Designing a minibinder for 2-C-methyl-D-erythritol 2,4-cyclodiphosphate synthase from Kosmotoga sp.

Target sequence: MILDEELYRIGFGWDVHRIEKQKGNLYVGGIKVSDDYRAIAHSDGDALIHSLIDAMFGALSEGNIGIIFPSDEKNRGRRSTELLEEAIDVLKKSSFRVVNIDSTVIIKEVNLGDQINEMVILLSDTFGINKRKISIKPKSGNGIYERVLMAYSTLLLERRG

Starting binder sequence: GEKRRRALRLIRRAFYDLQDAFEDAVDYAYENGLDVVEVAEREAREFARRMRRVLRRVERELA

Structure prediction before any mutation:
Amino acid sequence: MILDEELYRIGFGWDVHRIEKQKGNLYVGGIKVSDDYRAIAHSDGDALIHSLIDAMFGALSEGNIGIIFPSDEKNRGRRSTELLEEAIDVLKKSSFRVVNIDSTVIIKEVNLGDQINEMVILLSDTFGINKRKISIKPKSGNGIYERVLMAYSTLLLERRG
Amino acid sequence: GEKRRRALRLIRRAFYDLQDAFEDAVDYAYENGLDVVEVAEREAREFARRMRRVLRRVERELA
Repeated sequence: MILDEELYRIGFGWDVHRIEKQKGNLYVGGIKVSDDYRAIAHSDGDALIHSLIDAMFGALSEGNIGIIFPSDEKNRGRRSTELLEEAIDVLKKSSFRVVNIDSTVIIKEVNLGDQINEMVILLSDTFGINKRKISIKPKSGNGIYERVLMAYSTLLLERRG
Repeated sequence: GEKRRRALRLIRRAFYDLQDAFEDAVDYAYENGLDVVEVAEREAREFARRMRRVLRRVERELA
């Protein structure tokens, strides 16, 4: 008898923040990438991590995002990396494993350069997966976007055999 | 095996195509003063819908 279970799941998530030129901490992928810009956000403004969480909820559940991060005062102000760790705990308890992560980050004002590798290493450690399964592509936005930090992520999952 | 590798190639090709479509729609919205958040939300839902169809088709081929 064959169980009717999905073999693959995919999630796609995105997030966007305006940024302003002001002393502060600008975070992307859990890494401080600038102290000359800050995101205009109620959180730490880490659009890349937020897009990953969004993608993960989409892949694991059809709209059950609010169960993992209920809207209460105790979840406000938490670092995005801490929220990602909680989301990953949900993933680890599932029947799925990560096949790969593919993310794009758009920002004109900050050159992400060598910090991409730092993001990949941090995410590799946080997800507990080989860094070769993680791709982060920085883009300037082709001159279209100004004072914006945007990210979108795709997460492909495979049911454990 | 070989069927799994082919399945993963098909899945990846489909989501790169759909990711490009998402990016194009959001770029167009930003460049033309449209509501980027509304466009991105709509396109993300369409992306998910289309990818689910691709995954179901691939799973039928593996069965």

All structures here are computed, and each outcome comes from scoring a predicted interface rather than from measurement.

Design 1. What happens when the starting binder takes F15Y, F22L and E23K in helix 1 and E59K in helix 2? Prediction: The design ranks far worse and is dropped. It has no reliable placement on the target. Originally, binder Phe15 lies against target Ile10 and Thr154, binder Phe22 against an aromatic patch, and binder Glu59 against the backbone of target Leu7 and Tyr8. E23K reverses a charge that paired with target Lys139, but no one change can be blamed.

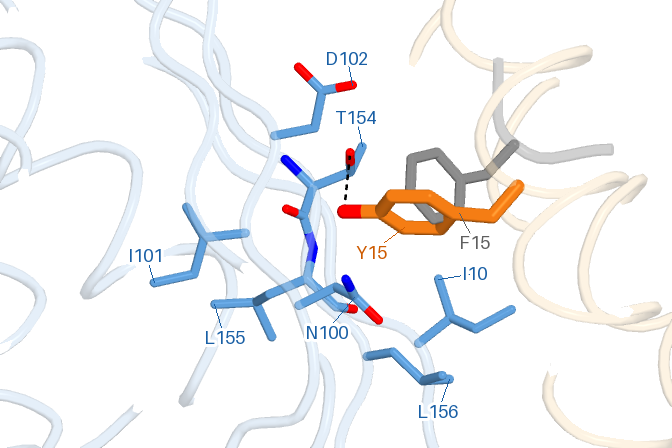
F15Y near target Ile10, Asn100 and Thr154, with the old side chain gray, the new one orange and target residues blue. In every panel, a dashed line is a polar contact in that particular model; the description keeps to bonds found in a majority of the models.

Design 2. How does A44P, in helix 2, affect the starting binder? Prediction: It is expected to hurt badly, so it is not kept. Binder Ala44 rests on target Phe12, whereas the variant cannot be positioned with confidence. Proline lacks the amide hydrogen needed for helical hydrogen bonding and probably distorts the helix.

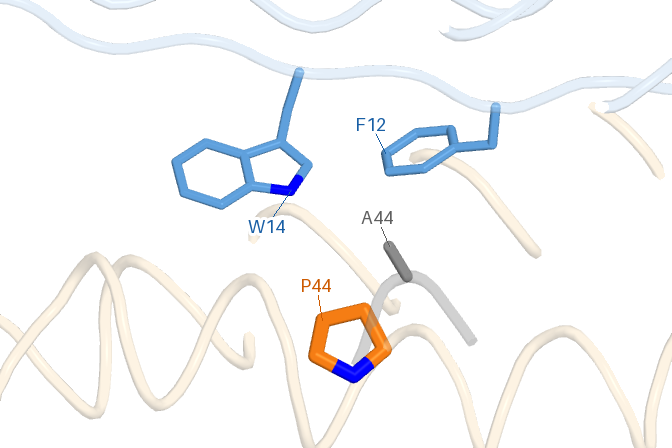
A44P near target Phe12 and Trp14, with the variant overlaid on the earlier design's pose.

Design 3. What comes of combining Y16I, E23R, A44S and E59R? Prediction: The rank is about the same, and the starting binder remains the running best. Binder Ile16 loses the tyrosine's hydrogen bond to target Asp102. Binder Arg23 still touches target Tyr152 but gives up the hydrogen bond to it and the salt bridge to target Lys139. Binder Ser44 stays on target Phe12, while binder Arg59 trades backbone hydrogen bonds for a salt bridge to target Asp4. Gains and losses may cancel.

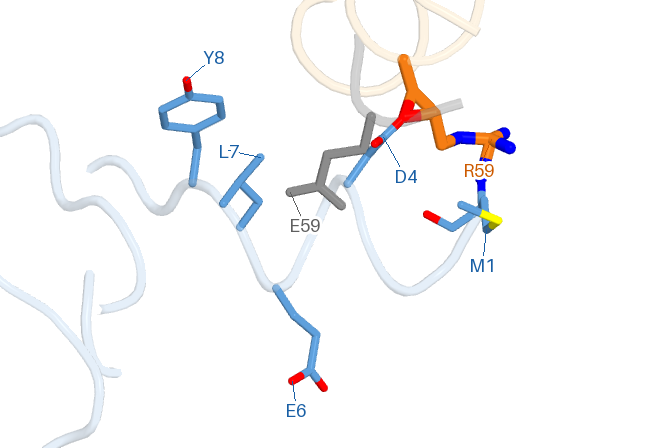
E59R near target Asp4, Glu6, Leu7 and Tyr8.

Design 4. How does F15Q, in helix 1, fare alone? Prediction: It is far superior by the score and becomes the running best. Binder Gln15 keeps the ring's contacts with target Ile10 and Thr154 and adds a hydrogen bond to Thr154, as does nearby binder Gln19. This part of the target's sheet mixes polar and nonpolar groups, so a slim side chain with an amide tip plausibly suits it better than phenylalanine.

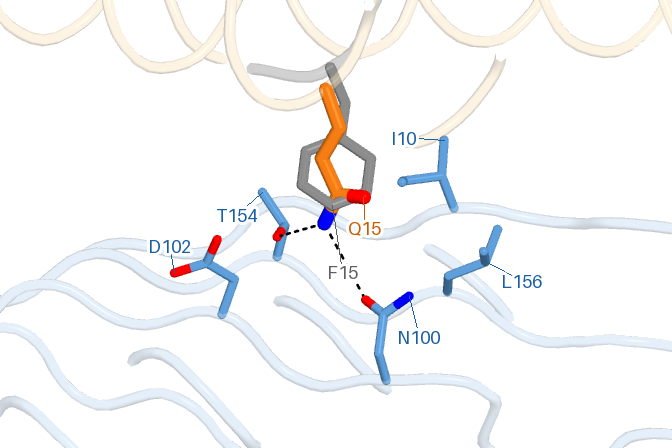
F15Q near target Ile10, Asn100, Asp102 and Thr154.

Design 5. With Gln15 in the binder, what do Q19N, F22Y, A40L and E41I do? Prediction: Together they rank far worse and are discarded. No dependable binding arrangement emerges. The changes shorten the binder side chain bonded to target Thr154, add a hydroxyl to the ring nestled among target Phe12, Trp14, Met150 and Tyr152, and put branched hydrocarbons at two positions touching Trp14. Crowding is possible, though its source is unresolved.

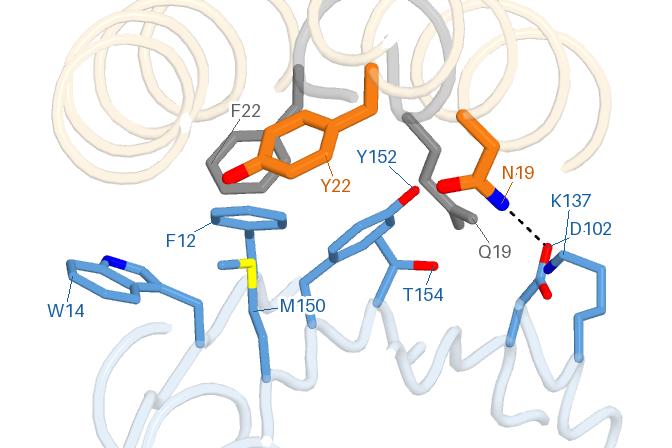
F22Y and Q19N near target Phe12, Trp14, Tyr152 and Thr154.

Design 6. What is the effect of M51L in helix 2? Prediction: This change is expected to hurt and is left behind. Binder Leu51 touches target Ile10 just as methionine does, but binder Gln15 loses contact with Ile10 and binder Gln19 no longer nestles against target Thr154. The branched leucine may fit less easily than flexible methionine, shifting the neighboring helix.

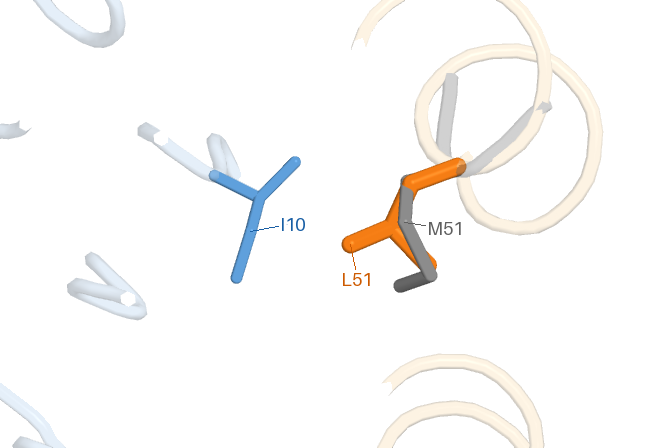
M51L beside target Ile10.

Design 7. Where does Y30N, late in helix 1, leave the binder? Prediction: Its rank is essentially unchanged, and the running best stands. Binder Tyr30 covers target Ile144, Tyr145 and Val148. Asparagine keeps the Tyr145 contact and hydrogen-bonds to the backbone of Ile144. Exposed backbone in this loop offers a polar partner, which may make up for the lost nonpolar contact.

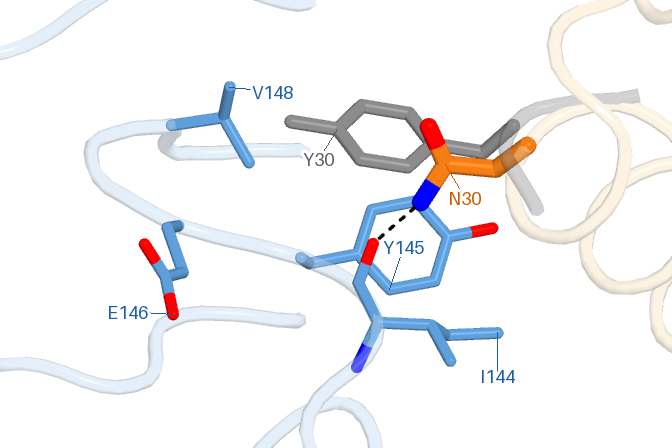
Y30N near target Ile144, Tyr145 and Val148.

Design 8. How does Q19H, in helix 1, compare with the running best? Prediction: It is inferior by the score and is set aside. Binder Gln19 touches and hydrogen-bonds to target Thr154. Histidine instead meets target Asp102, Ser103 and Tyr152 and bonds to Thr104, while binder Gln15 also loses some contact with Thr154. The new partners apparently do not repay the loss at Thr154.

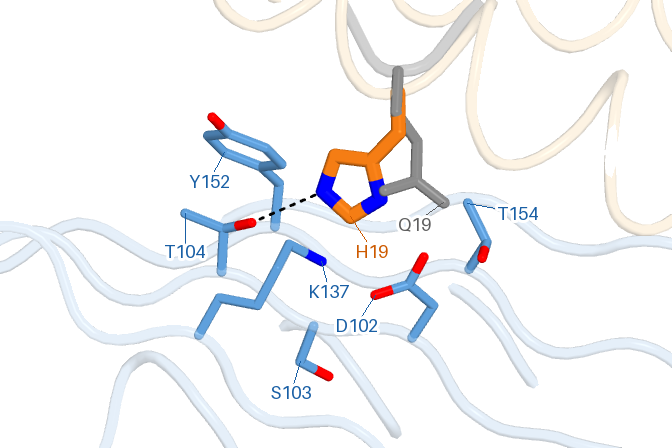
Q19H near target Asp102, Thr104, Tyr152 and Thr154.

Design 9. What follows from reversing a charge in helix 2 with E41R? Prediction: It makes no real difference and is not adopted. Binder Glu41 leans on target Trp14, which arginine only grazes. Neither forms a salt bridge to the target, suggesting that charge matters little here.

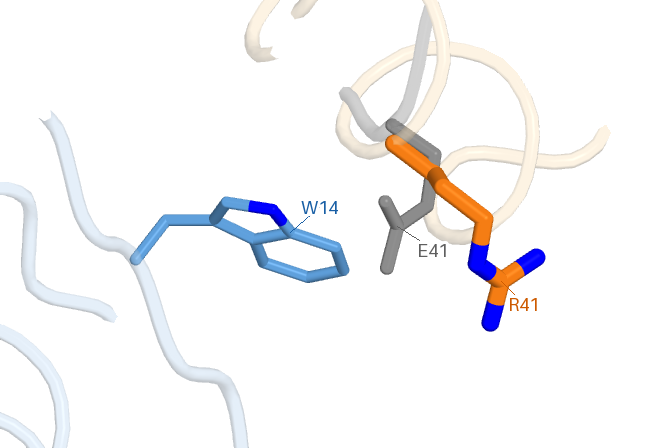
E41R beside target Trp14.

Design 10. What does A44W do in helix 2? Prediction: The design ranks worse, so alanine stays. Binder Trp44 touches target Phe12, as alanine already does. Meanwhile binder Phe22 loses target Trp14, and binder Gln15 loses some contact with target Thr154. The bulky indole probably displaces its neighbors without finding a new partner.

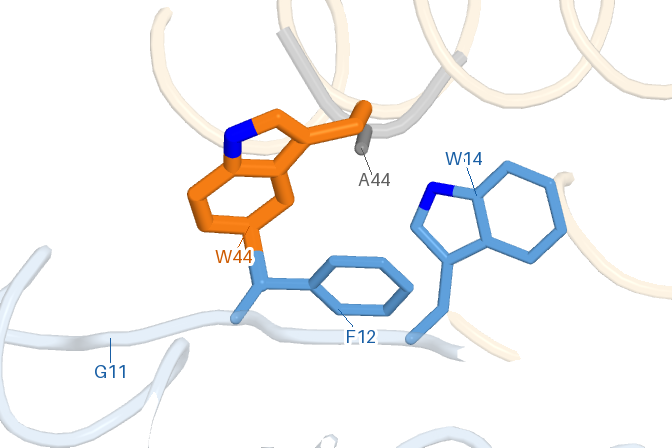
A44W near target Gly11, Phe12 and Trp14.

Design 11. How do Y16F, Q19H, E41P and E59I perform together? Prediction: The set is expected to hurt greatly and is rejected. Its position on the target is uncertain. Binder Tyr16 only brushes target Asp102 beforehand, but binder Gln19 and Glu59 hydrogen-bond to target Thr154 and the backbone of Leu7 and Tyr8, respectively. Q19H is unfavorable alone, and proline at binder position 41, beside target Trp14, could disrupt helix 2. Their shares cannot be separated.

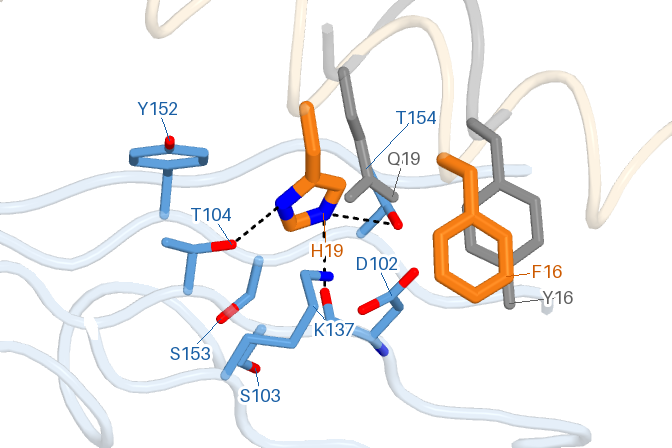
Q19H and Y16F near target Asp102, Thr104, Tyr152 and Thr154.

Design 12. What results from R4E, E23Y, D27E and E59L? Prediction: This design is far inferior by the score and goes no further. It yields no trustworthy complex. The changes remove the charges that pair binder Arg4 with target Glu158 and binder Glu23 with target Lys139. They also replace binder Asp27 and Glu59, which hydrogen-bond to target Tyr145 and the backbone around Tyr8, respectively. Losing several polar anchors together is a plausible cause.

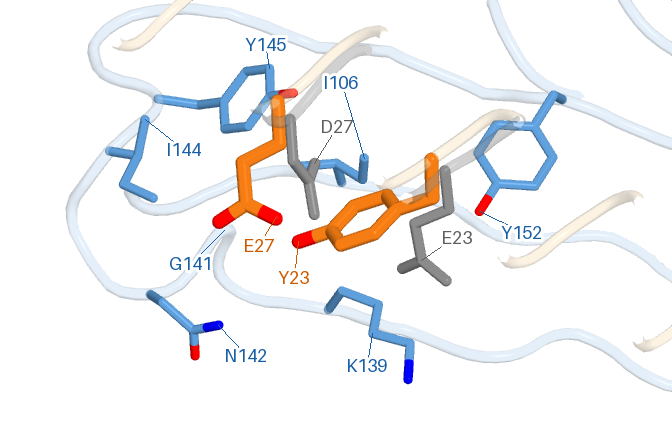
E23Y and D27E near target Lys139, Ile144, Tyr145 and Tyr152.

Design 13. How does the binder respond to A40E in helix 2? Prediction: It ranks about level with the running best, which is retained. Binder Glu40 keeps alanine's contact with target Trp14 and adds a hydrogen bond to it. Binder Gln19 and Glu23 gain bonds to target Thr104, but the bond to target Tyr152 and some contact with target Met150 and Val148 disappear. The interface seems to rearrange without net benefit.

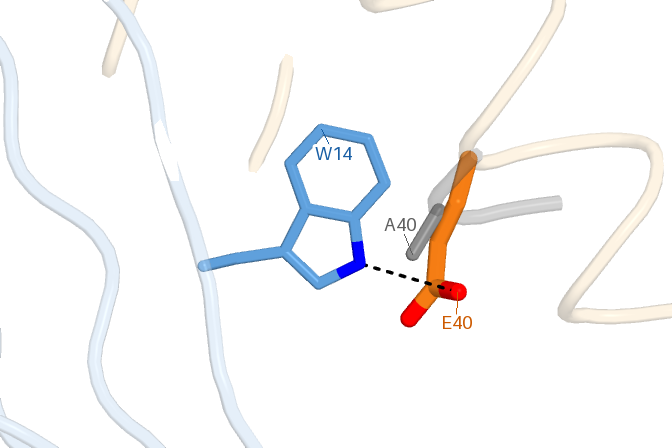
A40E beside target Trp14.

Design 14. What is the combined effect of I11M, Y30V, F47S and L55W? Prediction: They are expected neither to help nor to hurt, and none is kept. Binder Met11 adds target Ile10 to its contacts with Tyr8 and Leu156, while binder Val30 holds target Ile144 and Tyr145 but misses Val148. Binder Ser47 loses the ring's contacts with target Phe12 and Thr154. Binder Trp55 shifts from target Arg9 and Ile10 toward Glu6 and Leu7. Hydrogen bonds to Thr154 also vanish, so the level result may hide opposing effects.

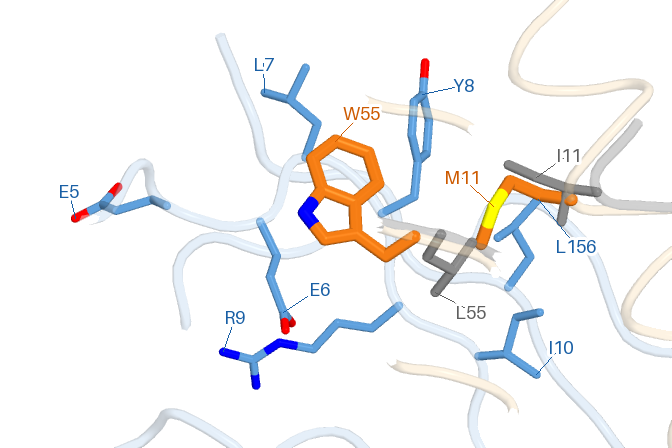
L55W and I11M near target Leu7, Tyr8, Ile10 and Leu156.

Design 15. What happens with Q19M in helix 1? Prediction: It is expected to help, and the design becomes the running best. Binder Met19 gives up glutamine's hydrogen bond to target Thr154 but keeps touching that residue and also reaches target Phe12 and Tyr152. A flexible nonpolar chain probably fills the space beside these rings better than an amide. Unlike histidine, it gains them without leaving Thr154.

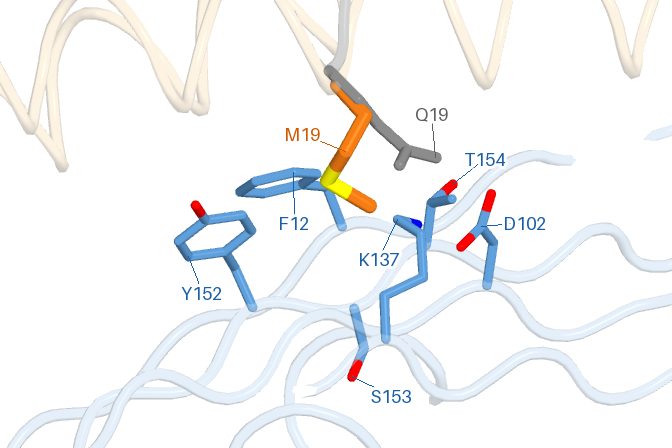
Q19M near target Phe12, Tyr152 and Thr154.

Design 16. With Gln15 and Met19 in the binder, how does E59N in helix 2 fare? Prediction: It ranks worse and is not carried forward. Binder Glu59 hydrogen-bonds to the backbone of target Leu7 and Tyr8, whereas asparagine scarcely reaches them. The shorter side chain likely cannot span the gap, and a new contact between binder Val58 and target Tyr8 does not appear to compensate.

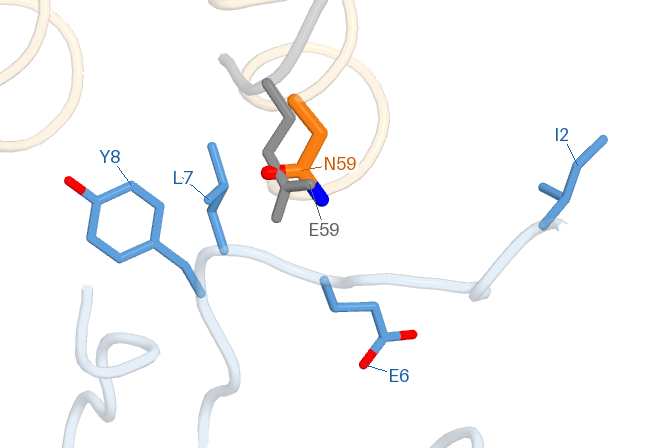
E59N near target Glu6, Leu7 and Tyr8.

Design 17. What do D27E and Y30F in helix 1 do alongside A44S and F47N in helix 2? Prediction: The combination is superior by the score, and all four changes enter the running best. Binder Glu27 keeps target Ile144 but loses aspartate's bonds to Tyr145. Binder Phe30 covers both of these loop residues and reaches target Val148. Binder Ser44 and Asn47 remain on target Phe12, though position 47 loses Thr154. Elsewhere, binder Arg4 gains a hydrogen bond to target Tyr8 and binder Ile11 meets target Ile10. Better overall seating may explain the gain, but no single change can take the credit.

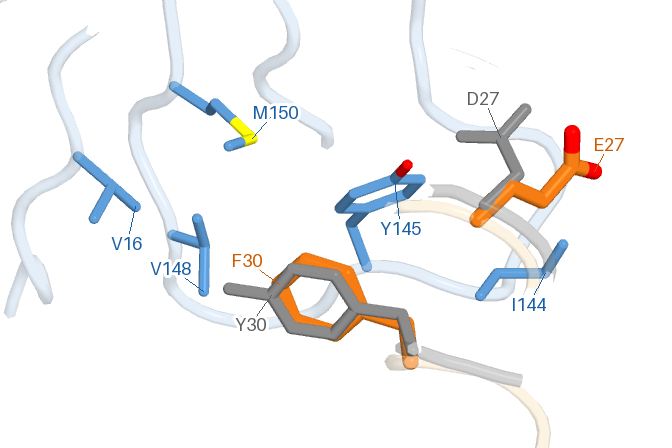
Y30F and D27E near target Ile144, Tyr145 and Val148.

Design 18. How does this running best take R4L, E23Q, F30A and L62M? Prediction: The result ranks far worse and is abandoned. Binder Leu4 and Gln23 still touch target Tyr8 and Tyr152, respectively, but the salt bridges to target Glu158 and Lys139 are gone. Binder Ala30 no longer reaches target Val148, binder Met62 loses leucine's contact with target Tyr8, and binder Phe22 and Val26 lose target Met150. The decline may reflect these losses in charge pairing and nonpolar contact together.

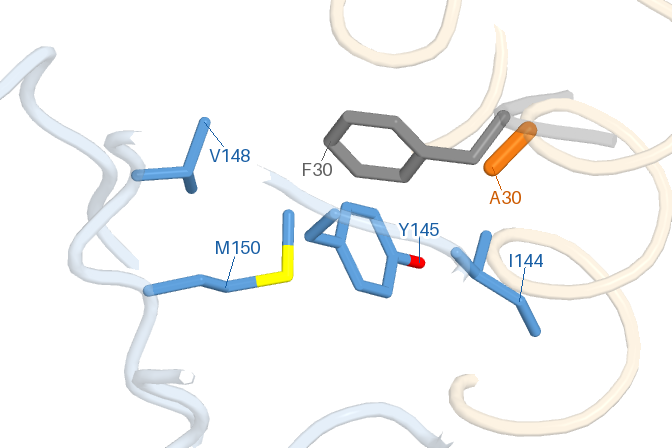
F30A near target Ile144, Tyr145, Val148 and Met150.

Design 19. What does L55V do in helix 2? Prediction: It is expected to hurt, so leucine stays. Binder Leu55 lies across target Tyr8, Arg9 and Ile10, while valine exchanges Arg9 for Glu6. Binder Arg4 and Leu62 lose interactions with target Tyr8, and binder Asn47 loses target Phe12, although some hydrogen bonds form elsewhere. Valine's shorter reach and weaker preference for helices may unsettle the fit.

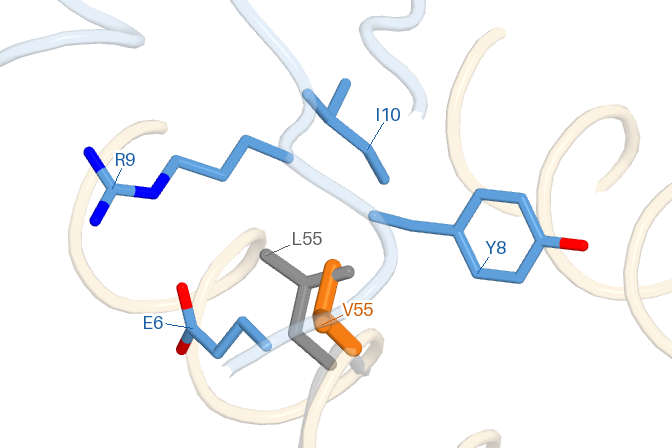
L55V near target Glu6, Tyr8, Arg9 and Ile10.

The best overall is design 17, which carries F15Q, Q19M, D27E, Y30F, A44S and F47N. It ranks far better than the starting binder, and its interface is predicted with confidence.

Final binder sequence: GEKRRRALRLIRRAQYDLMDAFEDAVEYAFENGLDVVEVAERESRENARRMRRVLRRVERELA

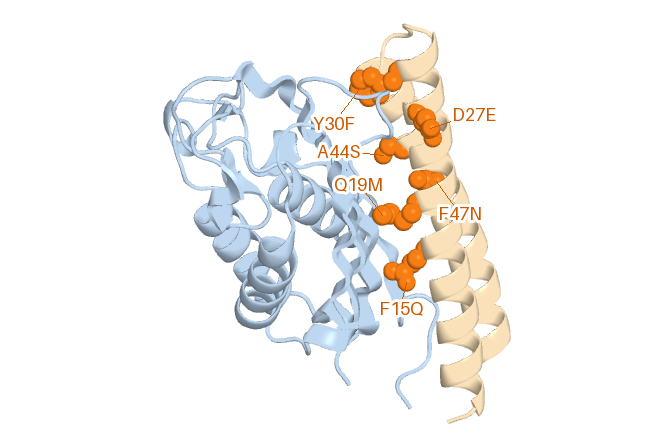
The whole final complex, with the target pale blue, the binder pale orange and side chains that differ from the start as orange spheres.

The predictions favor two intact helices laying mostly nonpolar side chains across the target's sheet. The clearest preferences are at binder positions 15 and 19. Position 15 suits glutamine, which in the final model touches target Thr154 and hydrogen-bonds to Asn100. Position 19 suits methionine, spanning target Phe12, Tyr152 and Thr154. Around them, binder Phe22 occupies the patch formed by target Phe12, Trp14, Met150 and Tyr152, while binder Leu8, Ile11, Met51, Leu55 and Leu62 cover the region of target Tyr8 and Ile10. Binder Val26 and Phe30 meet the loop around target Tyr145, although position 30 also tolerates asparagine.

The final model also pairs binder Arg4, Arg12 and Glu23 with target Glu158, Asp102 and Lys139, respectively, though none of these salt bridges is tested alone. Binder position 44 favors a small residue, whereas positions 40 and 41 tolerate the charge changes tried. The predictions argue against proline within the helices, tryptophan at binder position 44, histidine at 19, leucine at 51, valine at 55 and asparagine at 59.